Changing a nanobody against a RelE/ParE family toxin

The target is a bacterial type II toxin-antitoxin system toxin of the RelE/ParE family.

Target sequence: MPIIYKIHLARNAERDIEYIFAYLMRERPSAAAKFIYKLEASPARLNYNPARFPKIRERTTRRHTYRRFLFLSYRLVYRIHRNKVLLLRVFHQAQLLRDLE

Starting nanobody, numbered sequentially along the chain: EVQLVESGGGQVETGGSLRLSCQASGSTFGTSSRAWFRQRPGKEREFVATIRYDDGSPTYGSSVKGRFTISRDNAKSTVYLQMNSLKPEDTAVYYCYAYRGLNHSWGQGTQVTVSS

Structure prediction before any mutation:
């Protein structure tokens, strides 16, 4: 049986999602529904074989392996711990990574 | 999960008013942001208004600003859309939407028809 990972949303990732969606609803409302649809599908992409997506290229000071999943113009940054996928941040692809944990 | 039930749709003349309601069931919905979207015939679903769970601040789409007002009653887990000065182009199915983090839910929609 393949291992099925539990998805945990970090507080900072929740805040990122809220800010992005609020921005899209106000400034680019046609994109807001598409963002939600793609975001809702992301746990099903990460609960199986989550190590298949690339590591981030940025250097970090922590000893964790950080990976990213791309959807639309965003990066979902996460790490794997035991049987869990910890969703840490959601960034626009042009943003610099900071405060991963 | 959370279920959303819209009500208050119907037919109204140009210049008239309607009030839509969206009642949530589930313990988490007192803490979720709510939005209204609409789908006009032959068009994609578009944003109408939102009210944030944390501070109750509203945001409106440009086509409805000044005519529509979003509000909430947290005791009833209900969000309202007061629609004034209605125009035929407001004819659409109006959907309630709740969101927080990865938890997102759509209502079934309620028809609003504005006659000339």
């Amino acid at each position: 049986m393949p291992i099925i990972y539990k998805i945990h949303l970090a507080r900072n990732a929740e805040r990122d999602i809220e800010y992005i969606f609020a921005y899209l609803m106000r400034e680019r409302p046609s994109a807001a529904a598409k963002f939600i649809y793609k975001l809702e599908a992301s746990p099903a992409r990460l609960n199986y074989n989550p190590a298949r997506f690339p590591k981030i290229r940025e250097r970090t000071t922590r000893r964790h392996t950080y990976r990213r999943f791309l959807f639309l113009s965003y990066r979902l940054v996460y790490r794997i711990h035991r049987n869990k996928v910890l969703l840490l941040r959601v960034f626009h692809q042009a943003q610099l990574l900071r405060d991963l944990e | 999960e959370v279920q959303l039930v819209e009500s208050g749709g119907g037919q109204v003349e140009t210049g008239g008013s309607l009030r839509l309601s969206c009642q949530a069931s589930g313990s988490t919905f007192g803490t979720s942001s709510r939005a209204w979207f609409r789908q006009r015939p032959g068009k994609e679903r578009e944003f109408v208004a939102t009210i944030r769970y944390d501070d109750g601040s509203p945001t409106y789409g440009s086509s409805v600003k000044g005519r529509f007002t979003i509000s909430r009653d947290n005791a009833k887990s209900t969000v309202y859309l007061q629609m004034n000065s209605l125009k035929p182009e407001d004819t659409a199915v109006y959907y309630c939407y709740a969101y927080r983090g990865l938890n997102h839910s759509w209502g079934q929609g309620t028809q609003v028809t504005v006659s000339s």

All structures and binding outcomes here were computed, not measured, and reflect how a prediction rated each variant's interface.

The first step was Arg52→Leu/Asn103→Lys. Predicted affinity was higher, and this became the current lead. In CDR2, Arg52 had only grazed target Glu18 and Ala22, whereas leucine settled against Tyr19, and binder Asp54 gained a salt bridge to target Arg15. Position 103 in CDR3 had no stable contact either way, so the gain probably came from CDR2.

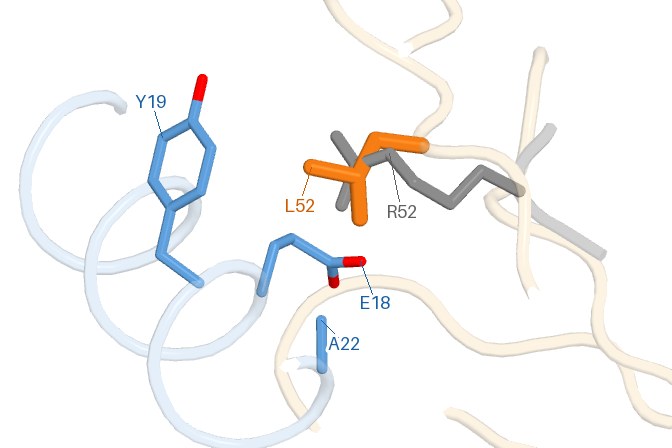
Arg52→Leu beside Glu18, Tyr19 and Ala22, with the old side chain gray, the new one orange and target residues blue. In every panel, a dashed line is a polar contact in that particular model; a bond that most other predictions lack is treated as absent in the text.

Next came Asp54→Phe/Tyr97→Leu. The modelled interface improved, and both changes were carried forward. Position 54 gave up its salt bridge to lay a ring against target Arg15, Glu18 and Tyr19, while CDR3 Leu97 touched target Phe21 as tyrosine had. Charged side chains have greasy stems too, and covering them may have been worth more than an exposed ion pair.

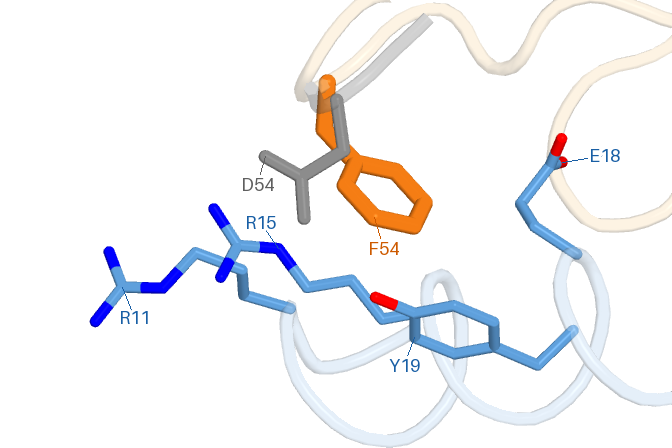
Asp54→Phe with target Arg11, Arg15, Glu18 and Tyr19.

Phe54→Glu/Arg100→Lys underperformed badly in silico. Glu54 found no lasting partner, and CDR3 Lys100 stayed against target Glu14 without arginine's salt bridge. Binder Tyr53 also lost its hold on target Glu14 and Glu18, so both loops seemed to loosen from this acidic stretch.

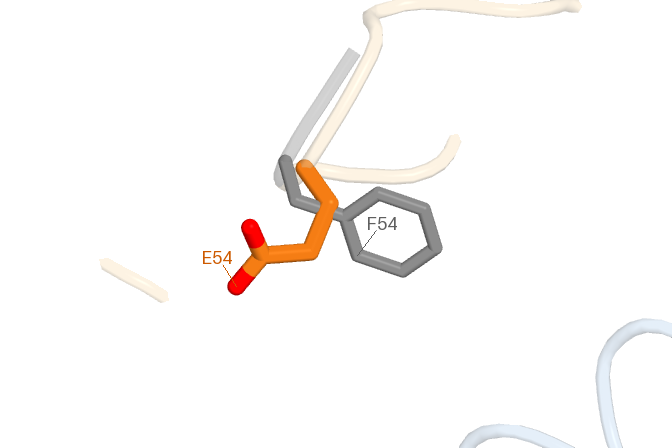
Phe54→Glu, with the old binder laid onto the new pose and no target residue close enough to draw.

With Phe54→Leu/Gly101→Arg, predicted affinity was lower. Leu54 still reached target Arg15 and Glu18, adding a backbone hydrogen bond to the latter, but missed Tyr19. In CDR3, Arg101 lost glycine's backbone hydrogen bond to Glu18 and only brushed target Leu9 and Glu14. Either change could have been responsible.

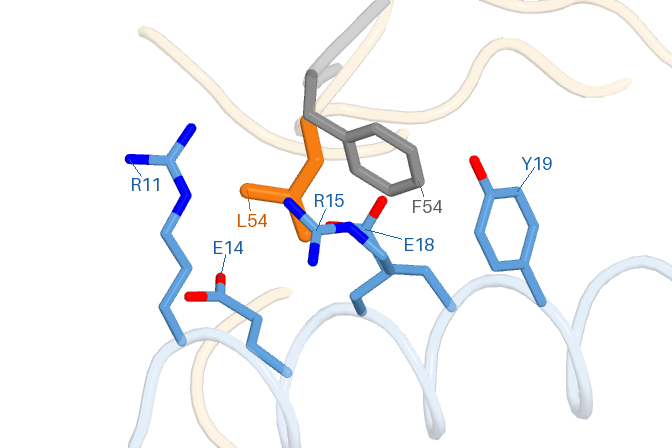
Phe54→Leu with target Glu14, Arg15, Glu18 and Tyr19.

The modelled interface deteriorated sharply with Thr50→Ile/Lys103→Arg. CDR2 position 50 switched from target Met25 to Phe21, and binder Ala35 and Tyr99 lost Met25 as well. Arg103 was as marginal near target Glu40 as lysine had been, which points to disturbed packing around Met25 as the likelier cost.

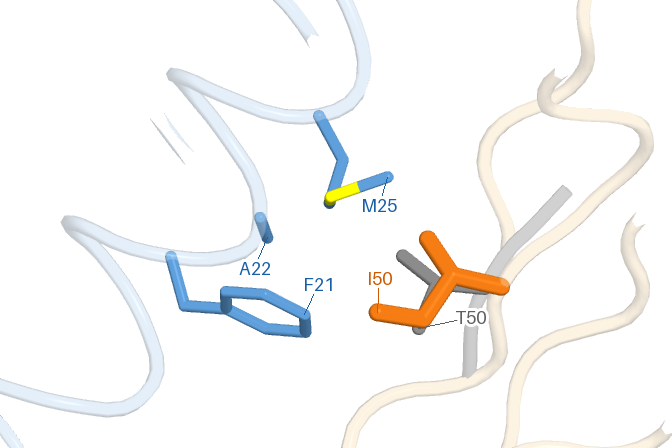
Thr50→Ile with target Phe21, Ala22 and Met25.

Leu52→Ile/Phe54→Gly/Arg100→Asn/Leu102→Ile fell far below the current lead in silico, and no reliable complex was predicted. The changes removed the ring at 54 and the charge paired with target Glu14. They also reshaped the leucines lying against target Glu18 and Tyr19 (position 52) and Leu39 and Pro43 (position 102). The damage could not be pinned on any one change.

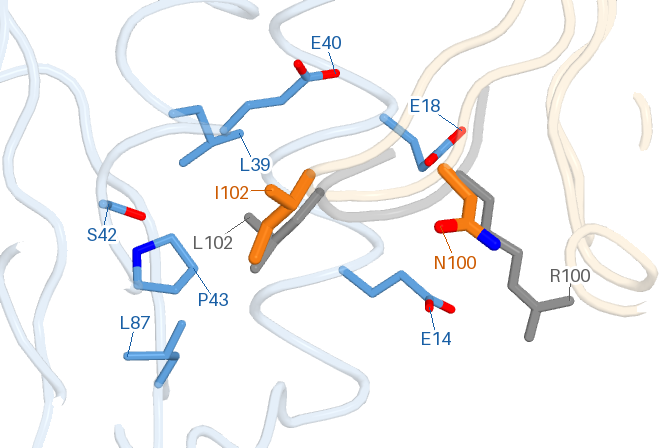
Leu102→Ile and Arg100→Asn laid onto the earlier design's pose, near target Glu14, Glu18, Leu39 and Pro43.

For Phe54→Trp/Thr59→Val, predicted affinity was lower. The larger ring kept only target Glu18, while CDR2 Val59 met target Arg26 as threonine had. Framework Phe37 moved from target Met25 to Phe21, Ala32 and Ala33, suggesting that the nanobody had shifted rather than simply filled more space.

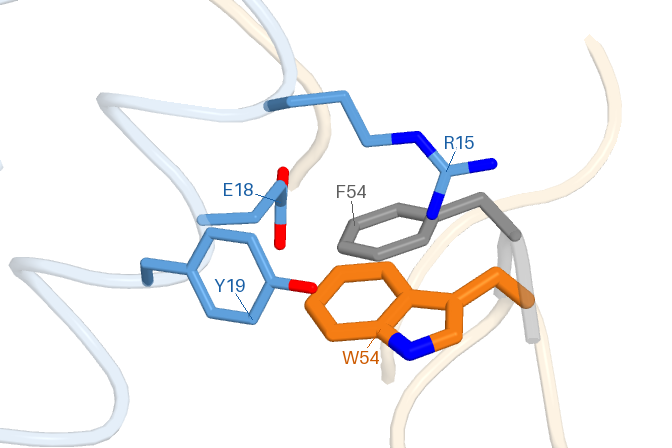
Phe54→Trp with target Arg15, Glu18 and Tyr19.

Ser33→Asp/Leu97→Ile underperformed by a wide margin in silico, leaving the binding mode uncertain. CDR1 Ser33 had hydrogen-bonded to target Glu18, so aspartate would plausibly have set one acid against another. Isoleucine, branched closer to the backbone, may also have fitted target Phe21 less well than Leu97.

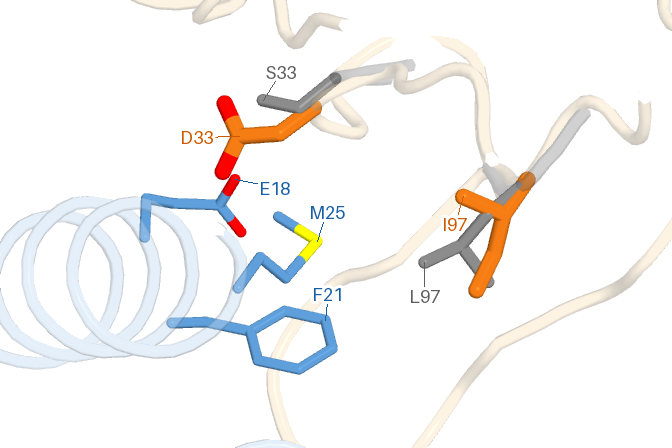
Ser33→Asp and Leu97→Ile laid onto the earlier design's pose, with target Glu18, Phe21 and Met25.

The following step was Thr28→Ile/Thr50→Leu/Tyr99→Leu/Arg100→Lys. The modelled interface improved, making this the current lead. Leu50 spanned target Phe21, Ala22 and Met25, where threonine had touched only Met25 and isoleucine only Phe21. Leu99 kept Phe21 and traded Glu18 and Met25 for target Ile36, while Lys100 held the Glu14 salt bridge. Framework Phe47 also reached target Pro29, and CDR1 position 28 still had no stable contact. The leucines probably fitted this hydrophobic patch better together, though neither was tested alone.

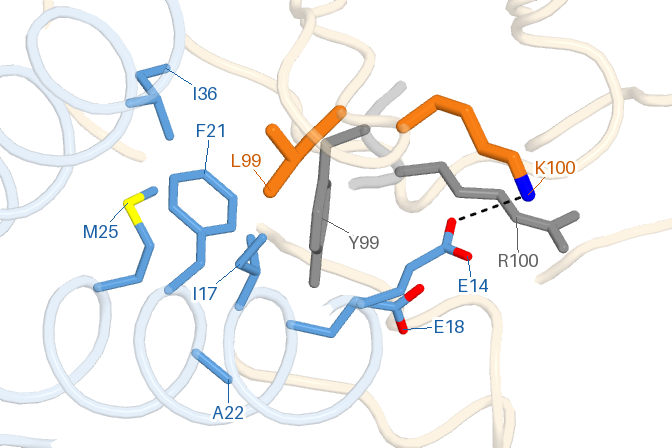
Tyr99→Leu and Arg100→Lys with target Glu14, Glu18, Phe21, Met25 and Ile36.

Predicted affinity dropped with Ser33→Glu/Phe54→Arg. Glu33 touched target Phe21, but it replaced a hydrogen bond to target Glu18 with a nearby like charge. Arg54 lost phenylalanine's packing and backbone hydrogen bond at Glu18, and binder Leu52 lost that residue too. Both changes appeared to weaken the hold on the same glutamate.

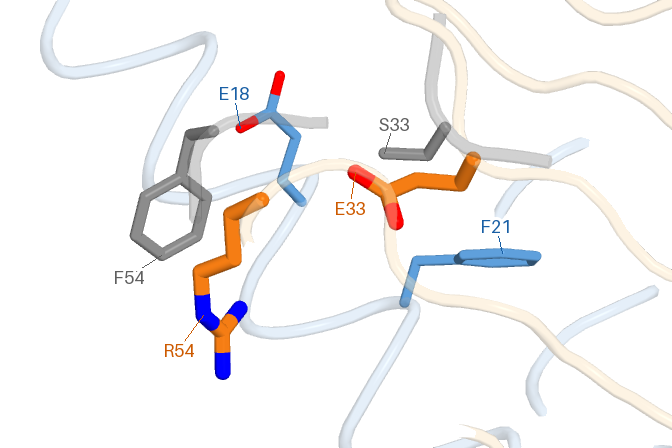
Phe54→Arg and Ser33→Glu with target Glu18 and Phe21.

Leu50→Thr/Phe54→Asp/Leu97→Tyr/Leu99→Phe made the modelled interface deteriorate greatly. Several early contacts returned, including Asp54's salt bridge to target Arg15 and Tyr97 against Phe21. However, Thr50 touched only Met25, positions 97 and 99 both left Ile36, and binder Leu102 lost target Leu9 and Leu87. The recovered ion pair apparently could not pay for the lost hydrophobic contact.

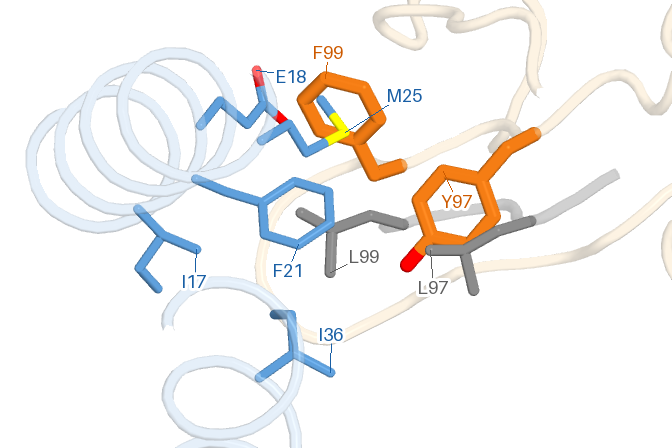
Leu99→Phe and Leu97→Tyr with target Glu18, Phe21, Met25 and Ile36.

After Leu99→Arg/Leu102→Gly, predicted affinity was much lower. Arg99 formed salt bridges to target Glu18 and Glu40 but left Ile36. Leu102 had nestled among target Leu9, Leu39, Pro43 and Leu87, and glycine, having no side chain, merely skimmed Glu40. Emptying that pocket was probably expensive.

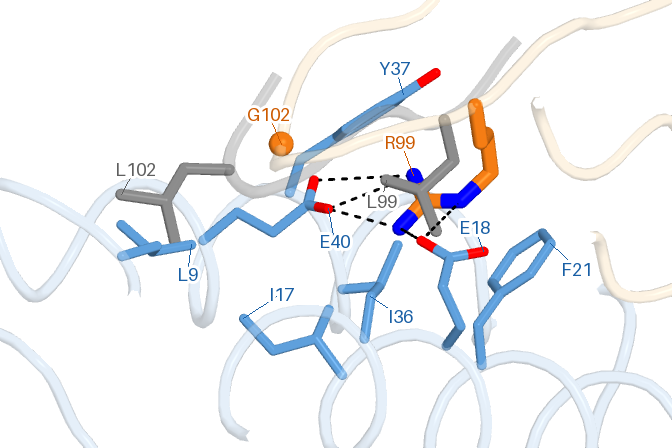
Leu99→Arg and Leu102→Gly with target Leu9, Glu18, Phe21, Ile36 and Glu40.

Phe54→Arg/Leu99→Phe underperformed the current lead in silico. This time Arg54 formed a salt bridge with target Glu18, and Phe99 added Glu18 to its Phe21 and Ile36 contacts. Yet binder Ser33 and Leu52 lost Glu18, and Leu97 lost Ile36, so the new side chains may have gained at their neighbors' expense.

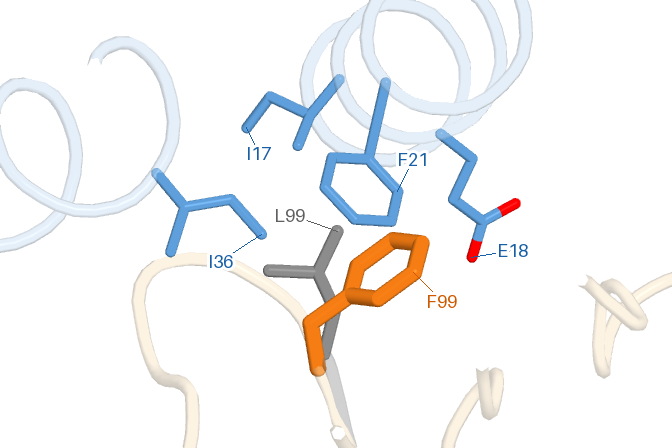
Leu99→Phe with target Ile17, Glu18, Phe21 and Ile36.

The modelled interface also deteriorated with Leu97→Tyr/Leu99→Arg. Arg99 again bridged target Glu18 and Glu40, now keeping Phe21 and Ile36, while position 97 moved from Ile36 to Phe21. Binder Phe47 lost target Pro29, and Leu102 lost Leu87. The decline was smaller than when Arg99 came with Gly102, consistent with Leu102 mattering, and burying a charge may have offset the salt bridges.

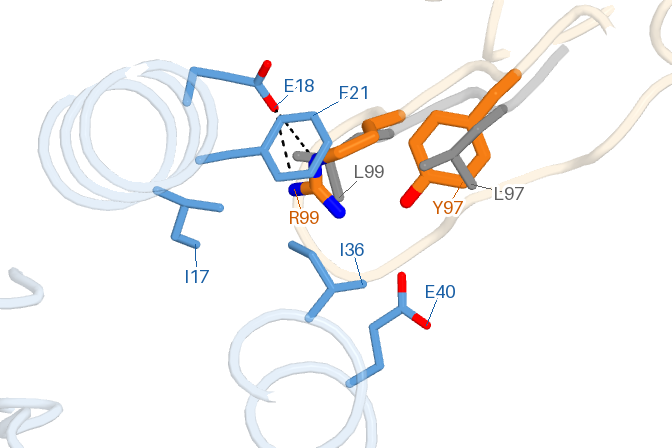
Leu99→Arg and Leu97→Tyr with target Glu18, Phe21, Ile36 and Glu40.

Ile28→Thr/Leu50→Thr/Leu99→Phe/Lys103→Ser gave lower predicted affinity. Positions 28 and 103 had little or no target contact before or after. Thr50 made only glancing contact with target Ala22 and Met25, and Phe99 covered Glu18, Phe21 and Met25 but not Ile36. This again suggested that the leucines suited the patch better.

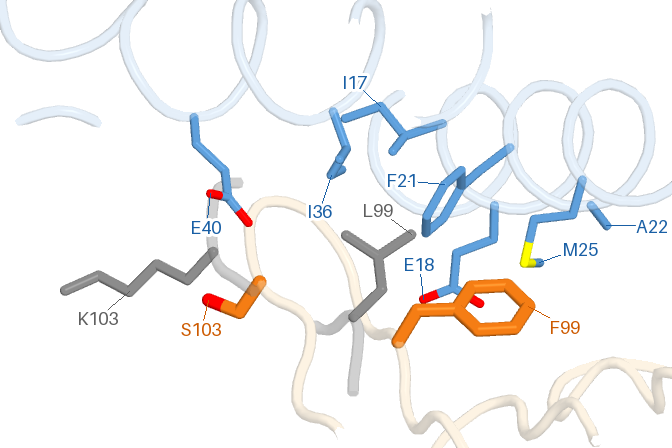
Leu99→Phe and Lys103→Ser with target Glu18, Phe21, Met25, Ile36 and Glu40.

With Leu52→His/His104→Trp, the modelled interface deteriorated severely. His52 kept target Glu18 but exchanged Ala22 for Tyr19. In CDR3, Trp104 retained target Ile36 and a hydrogen bond to Glu40, but lost histidine's Tyr37 contact and its backbone hydrogen bond to Glu40. Binder Leu50 also left target Met25, so the bulkier rings may have nudged the whole binder out of place.

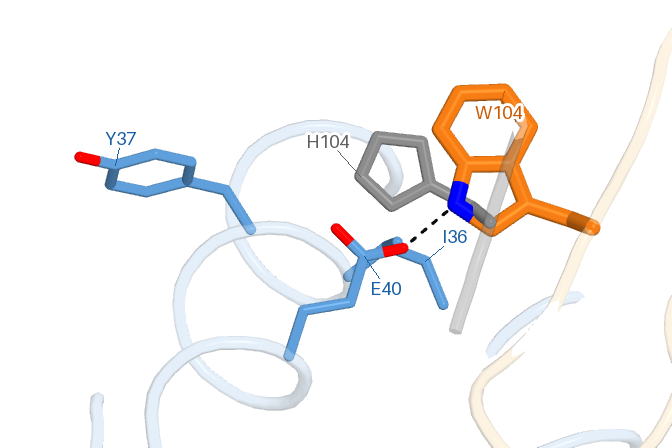
His104→Trp with target Ile36, Tyr37 and Glu40.

Ser33→Arg/Tyr53→Thr/Phe54→Leu/Leu99→Asp underperformed heavily in silico, and the prediction settled on no dependable arrangement. Positions 33 and 54 had both held target Glu18, with Tyr53 at its fringe. Aspartate at 99 would have put a charge against target Phe21 and Ile36, close to Glu18. That looked unfavorable, but the individual effects could not be separated.

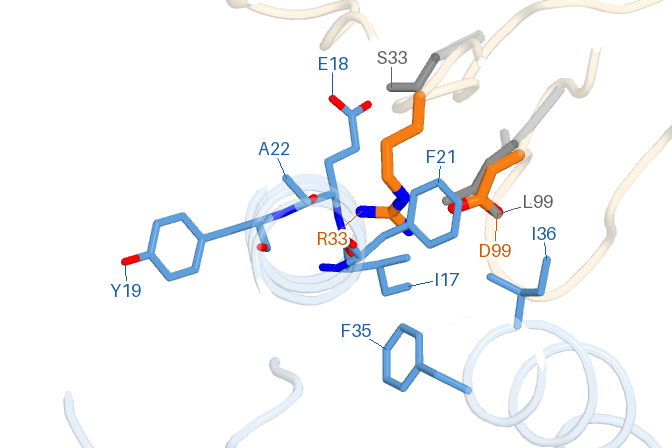
Leu99→Asp and Ser33→Arg laid onto the earlier design's pose, with target Glu18, Phe21 and Ile36.

The best design overall carried Thr28→Ile/Thr50→Leu/Arg52→Leu/Asp54→Phe/Tyr97→Leu/Tyr99→Leu/Arg100→Lys/Asn103→Lys. Its predicted affinity was far higher than that of the starting nanobody, and its interface was modelled with confidence.

Final sequence: EVQLVESGGGQVETGGSLRLSCQASGSIFGTSSRAWFRQRPGKEREFVALILYFDGSPTYGSSVKGRFTISRDNAKSTVYLQMNSLKPEDTAVYYCLALKGLKHSWGQGTQVTVSS

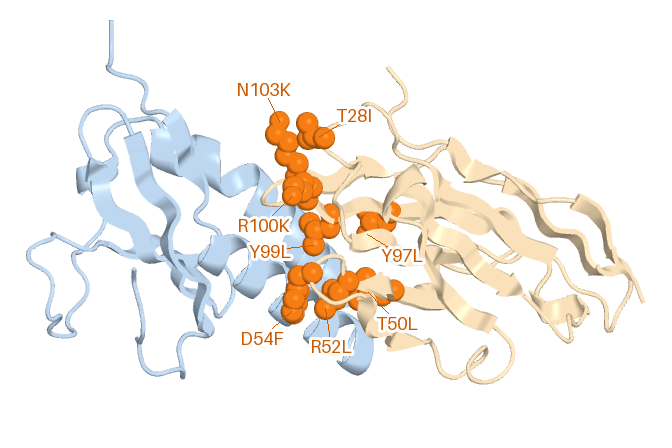
The whole final complex, with the target pale blue, the binder pale orange and side chains that differ from the start as orange spheres.

What the predictions favored on this target was close hydrophobic packing on its helices. Leucines at binder positions 50, 97 and 99 covered target Phe21, Ala22, Met25 and Ile36, supported by framework Phe37 and Phe47 around Met25. Leu52 and Phe54 lay against target Glu18, and Leu102 filled the pocket formed by target Leu9, Leu39, Pro43 and Leu87. The favored polar contacts came from a small hydrogen-bond donor at 33 for target Glu18, a positive side chain at 100 for Glu14, and histidine at 104 for Glu40. Positions 28 and 103 seemed to contribute little directly.

The predictions argued against acids at 33, charges at 54 or 99, removing the side chain at 102, and larger rings at 54 or 104. Variants that swapped one of the interface leucines for another residue also fared worse, even where they gained salt bridges. Every step combined changes, so these preferences are inferences about each position rather than isolated effects.